Student: The target is a HicA family toxin from a type II toxin-antitoxin system of Candidatus Puniceispirillum marinum: MPARELFRMASSKRTLKVREVIAALEKHGFTQEPAKGSHRKFKKAGHPGHVIVSGKSGSDVIQQTLKSMIAQSGLPDACLYGECDC

The starting design is an 87-residue minibinder: SEELIDKLIKILQEFQMELMDKGLYSRSANLFVSSLMYIVTDDDITKEELIKALEKIIEKYRSKNPIYKKMQEKVFKKLVKVIKSHQ

The two are predicted to dock like this:
Amino acid sequence: MPARELFRMASSKRTLKVREVIAALEKHGFTQEPAKGSHRKFKKAGHPGHVIVSGKSGSDVIQQTLKSMIAQSGLPDACLYGECDC
Amino acid sequence: SEELIDKLIKILQEFQMELMDKGLYSRSANLFVSSLMYIVTDDDITKEELIKALEKIIEKYRSKNPIYKKMQEKVFKKLVKVIKSHQ
Repeated sequence: MPARELFRMASSKRTLKVREVIAALEKHGFTQEPAKGSHRKFKKAGHPGHVIVSGKSGSDVIQQTLKSMIAQSGLPDACLYGECDC
Repeated sequence: SEELIDKLIKILQEFQMELMDKGLYSRSANLFVSSLMYIVTDDDITKEELIKALEKIIEKYRSKNPIYKKMQEKVFKKLVKVIKSHQ
């Protein structure tokens, strides 16, 4: 399944909170770097880049932002929704 | 500023989705997008420093694929335009 179609399927699901995205990233091996600003930066050993997470832990993540985080993470979207079998 | 950062994030999210739509989101594209996202969200950087950092990132990750290369140039110009026009 193309990554864009997978992201579209995820966009029909429930709205996630920032804290849920953070928990999913941490479950899958991402760790938050020390940072000054309001934008959290997560990295994972062996992964080519960071995942940027913005907003308060209780805030909703709009679908475009979630698609971006999923793409940055390289994880299947199911992993962000807590539905990952990996 | 938070307003500027939010505008730049939105531009990069749209760019990222476009790359995925065209089948161009490779490991190197992930590095390029992630590097841009990292620097545009830096609260301690001046506009001048930000533009210089964006120049370095696009040069470092410049693609040989002509479609992707044009997209990289377009997103760079869009980012710079927004940075320079923001109060």

How does it sit?

Tutor: All structures and binding outcomes here are computed predictions, not measurements. The binder's first helix runs from the target's Ser38 and His39 to the target helix bearing Gln64, Ser68 and Ala71. Its second helix lies along the target's Pro48 loop and neighbouring strands, and the following loop reaches the target's Lys36.

Student: What does D44E do in that binder loop?

Tutor: Asp44 forms a salt bridge with the target's Lys36. Predicted binding is about the same, so the start remains the running best. Glu44 keeps the bridge, suggesting either length reaches.

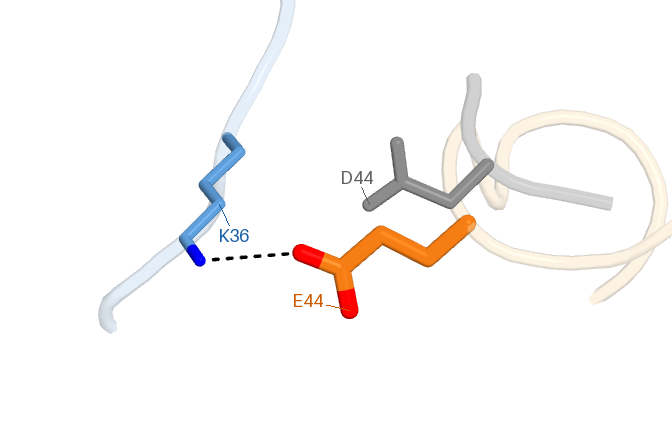
D44E beside the target's Lys36, with the old side chain gray, the new one orange and target residues blue. Each close-up shows one of several predicted models, with close polar atoms joined by dashes; the text goes by what most predictions agree on, which may be fewer bonds.

Student: And D43N, next door?

Tutor: Asp43 touches the target's Gly37 and hydrogen-bonds to its Ser38 backbone. Predicted binding hardly moves, and the change is dropped. Asn43 bonds to the target's Lys36 backbone instead, so the charge seems dispensable.

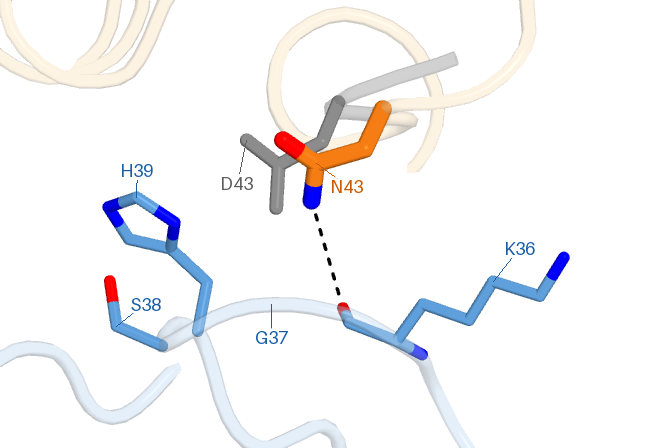
D43N with the target's Lys36, Gly37, Ser38 and His39.

Student: What about I5L, in the first helix?

Tutor: Ile5 rests against the target's His39. With leucine, predicted binding is weaker. No reliable bound arrangement emerges, so a preference for isoleucine's branching is only a guess.

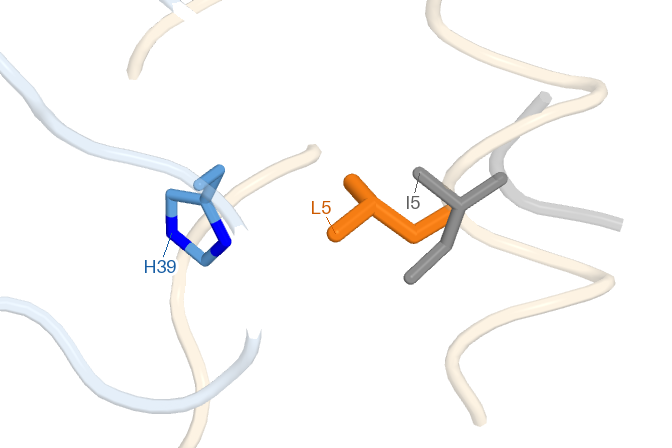
I5L beside the target's His39.

Student: And E2Y?

Tutor: Glu2, early in that helix, hydrogen-bonds to the target's Ser38. Predicted binding is similar, and Glu2 stays. Tyrosine leans on Ser38, perhaps offsetting the lost bond.

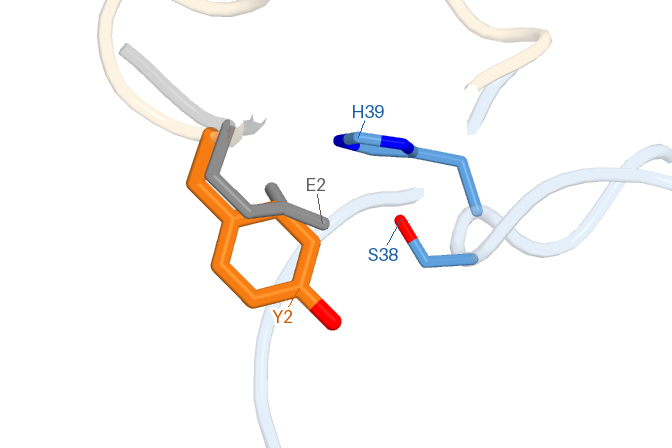
E2Y with the target's Ser38 and His39.

Student: How does M20F/Y38W fare?

Tutor: Met20 touches the target's Ala71, while Tyr38, in the second helix, lies against the target's Lys41 and His50. This variant has weaker predicted binding and cannot be placed with confidence. Either larger side chain might crowd the interface.

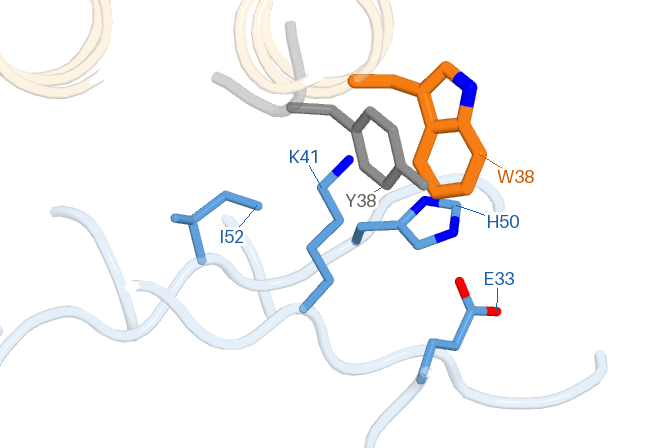
Y38W with the target's Glu33, Lys41, His50 and Ile52.

Student: What about I9M?

Tutor: Ile9, in the first helix, only grazes the target's His39 and Ser54. Predicted binding is stronger, making this the running best. Met9 finds no consistent partner, so its own contacts don't explain the gain. The effect may be indirect: the binder's Met37 now meets the target's Gln72, and the binder's Thr41 hydrogen-bonds to the target's Lys41.

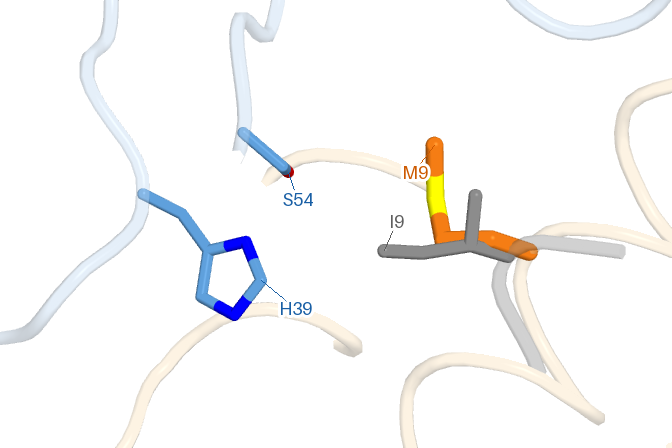
I9M near the target's His39 and Ser54.

Student: With Met9 carried forward, what does E14F/Y38E do?

Tutor: Glu14 hardly reaches the target's Gln64, whereas Tyr38 covers the target's Lys41, His50 and Ile52. Predicted binding weakens. Phe14 stays peripheral, and Glu38 gains a hydrogen bond to His50 but loses Ile52. Removing the ring is the likelier cause, though the changes aren't separated.

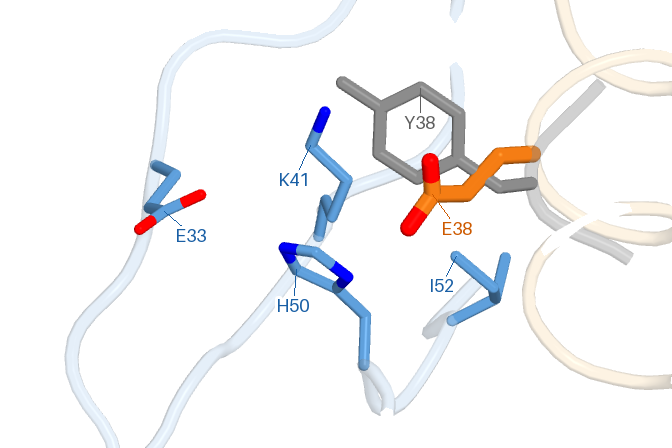
Y38E among the target's Glu33, Lys41, His50 and Ile52.

Student: And N30Y/M37S, in the second helix?

Tutor: Asn30 touches the target's Pro48 and bonds to its Gln72 backbone; Met37 also contacts Gln72. Predicted binding is far weaker, with no dependable placement. Tyrosine may be too bulky, serine too small, or both.

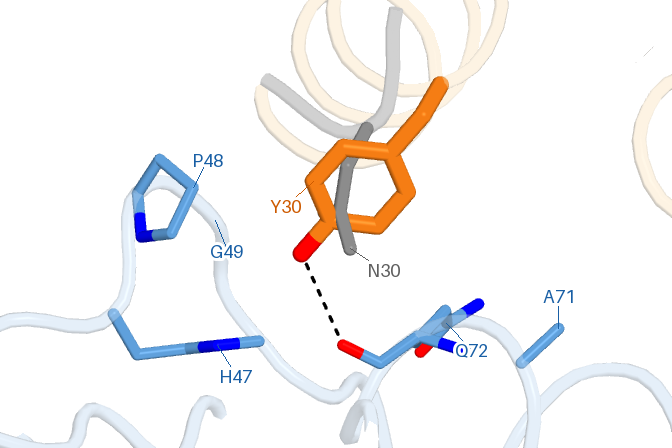
N30Y with the target's His47, Pro48, Gly49, Ala71 and Gln72.

Student: What happens with Q13I?

Tutor: Gln13, in the first helix, hydrogen-bonds to the target's Gln64 and touches its Ser68. Predicted binding strengthens, and Ile13 joins Met9 in the running best. Isoleucine fits against both target residues, as the binder's Met17 now does. Together they probably form a nonpolar patch worth more than the hydrogen bond.

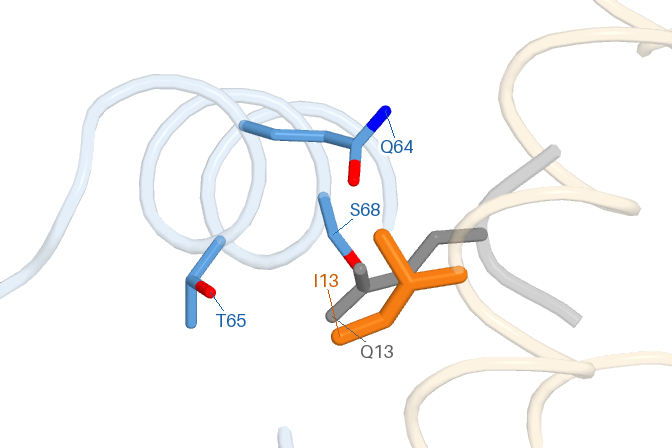
Q13I facing the target's Gln64, Thr65 and Ser68.

Student: And R27Y/L31M?

Tutor: Arg27 and Leu31, in the second helix, both meet the target's Pro48. Predicted binding is essentially unchanged, so neither change is kept. Both replacements still touch the proline, which seems to accept varied partners.

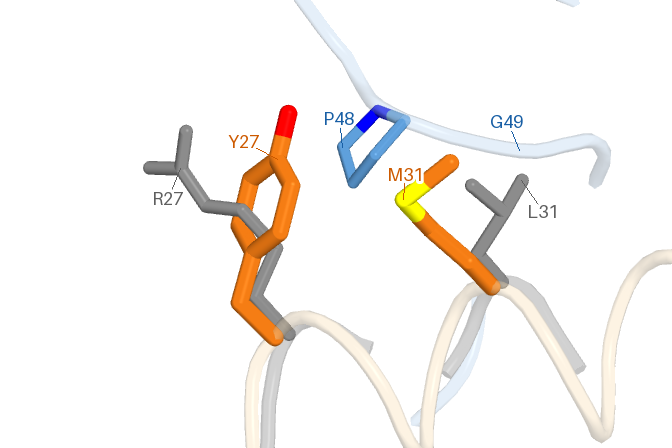
R27Y/L31M beside the target's Pro48 and Gly49.

Student: What about L31A/D43E?

Tutor: Leu31 sits on the target's Pro48, and Asp43 by now only brushes the target's Lys36 and Gly37. The pair gives stronger predicted binding and is carried forward. Ala31 retains Pro48, Glu43 reaches the target's His39, and the binder's Tyr25 and Arg27 gain hydrogen bonds to the target backbone at Ala71 and Gly46. Alanine may let the helix settle, or glutamate's reach may help; neither can be credited alone.

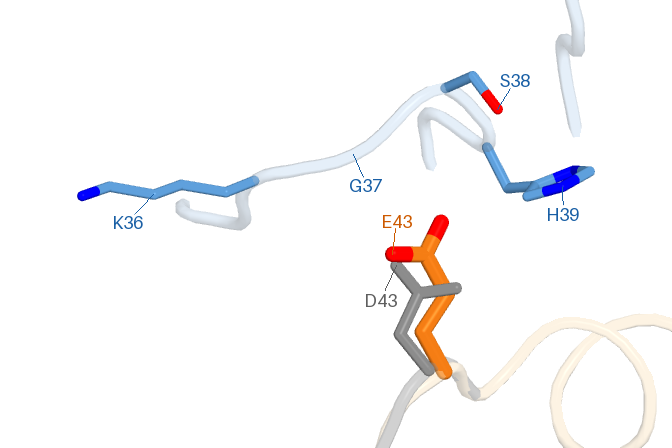
D43E with the target's Lys36, Gly37, Ser38 and His39.

Student: And Q16L, in the first helix?

Tutor: Gln16 hydrogen-bonds to the side chain and backbone of the target's Ser68. Predicted binding stays level, and Gln16 remains. Leucine contacts the target's Ala71 instead, perhaps trading polar bonds for comparable nonpolar contact.

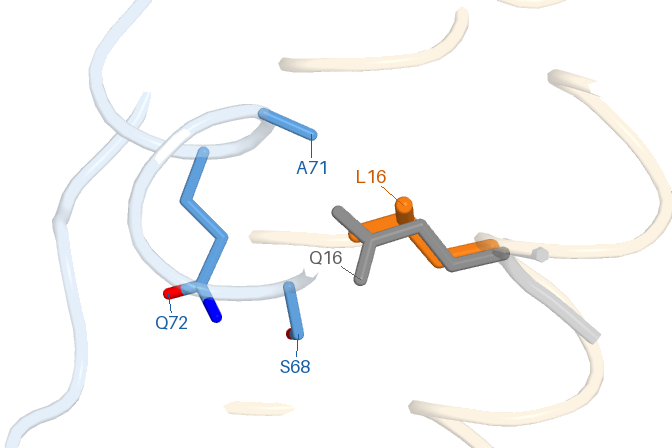
Q16L near the target's Ser68, Ala71 and Gln72.

Student: What does Y38F do?

Tutor: In the running best, Tyr38 hydrogen-bonds to the target's Glu33 and lies across its Lys41, His50 and Ile52. Predicted binding is weaker. Phenylalanine keeps Lys41 and His50 but loses Glu33 and Ile52, and the binder's Thr41 loses contacts too. Tyrosine's hydroxyl may help position this stretch of helix.

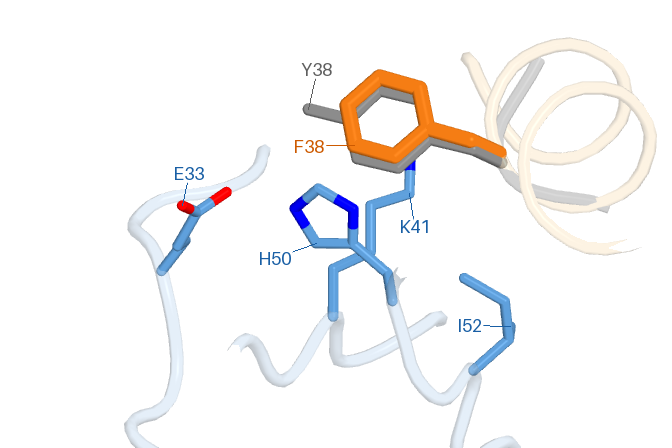
Y38F with the target's Glu33, Lys41, His50 and Ile52.

Student: And S34L?

Tutor: Ser34, midway along the second helix, sits against the target's Gly49 and hydrogen-bonds to its His50 backbone. Here predicted binding is much weaker. Leucine touches the target's Pro48, Gly49 and Gln72 but cannot make that bond, and the binder's Tyr25 and Arg27 lose theirs. Its bulk probably pushes the helix off the loop.

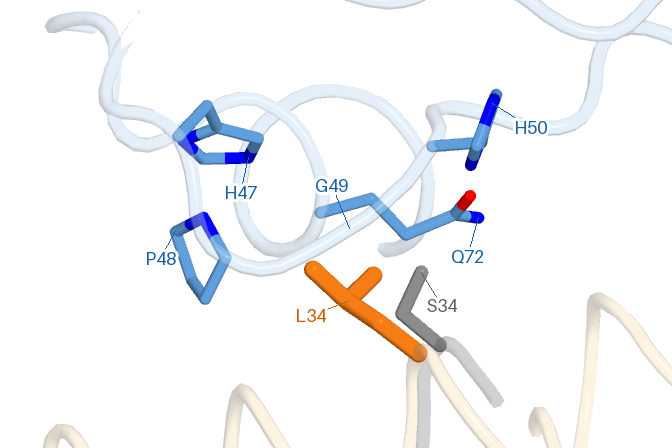
S34L among the target's His47, Pro48, Gly49, His50 and Gln72.

Student: How about T41E?

Tutor: The binder's Thr41 nestles against the target's His39 and Ile52 and hydrogen-bonds to its Lys41. Predicted binding becomes far weaker, and the placement is uncertain. Despite the nearby lysine, a long, charged side chain probably fits poorly in this partly nonpolar spot.

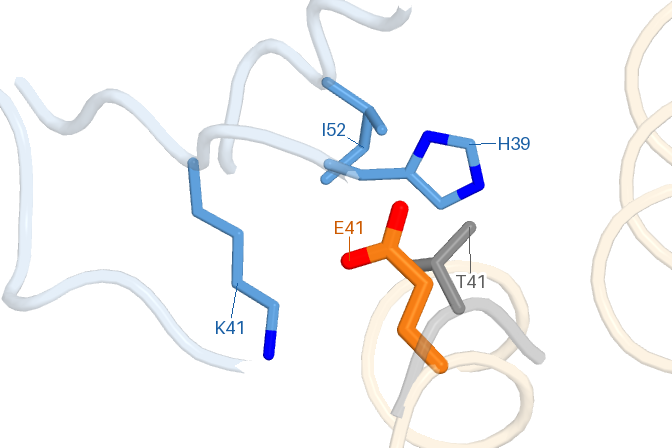
T41E with the target's His39, Lys41 and Ile52.

Student: And I13L/M17N?

Tutor: Ile13 and Met17 both cover the target's Gln64 and Ser68, with Met17 also reaching its Lys67. The variant shows weaker predicted binding. Both replacements merely skim the target helix, suggesting the nonpolar patch is lost, though either change could be responsible.

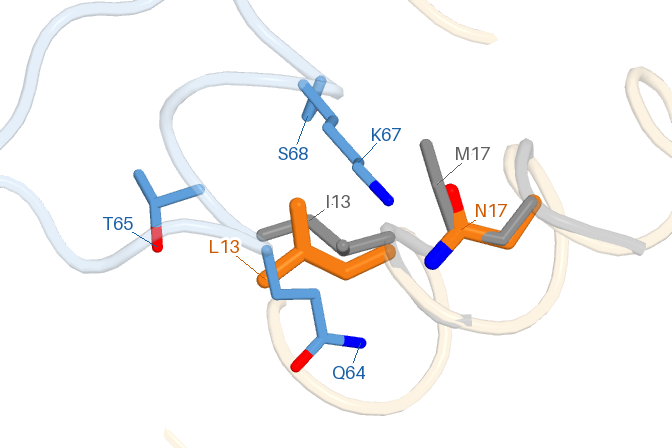
I13L/M17N facing the target's Gln64, Thr65, Lys67 and Ser68.

Student: Which design is best overall?

Tutor: The one carrying I9M/Q13I/L31A/D43E, with a confidently modelled interface and far stronger predicted binding than the start: SEELIDKLMKILIEFQMELMDKGLYSRSANAFVSSLMYIVTDEDITKEELIKALEKIIEKYRSKNPIYKKMQEKVFKKLVKVIKSHQ

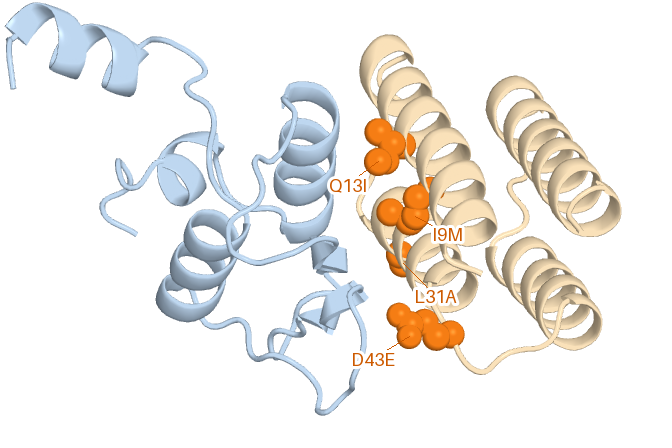
The final complex, target pale blue and binder pale orange, with side chains that differ from the start as orange spheres.

Student: So what does this target want from a binder?

Tutor: On the second helix, the predictions favor a small hydrogen-bonding residue at 34 against the target's Gly49 and His50, tyrosine at 38 spanning its Glu33, Lys41, His50 and Ile52, and compact threonine at 41 against its strands. On the first helix, they favor isoleucine at 5 beside the target's His39, methionine at 9, and nonpolar Ile13 and Met17 over the target's Gln64 and Ser68. Ala31 and Glu43 are favored as a pair, while binder positions 2, 16, 27 and 44 tolerate the alternatives tried.

They argue against bulk at 34, negative charge at 41 and replacing Tyr38. They also favor keeping the binder's Asn30 and Met37, though that evidence comes from changing both together.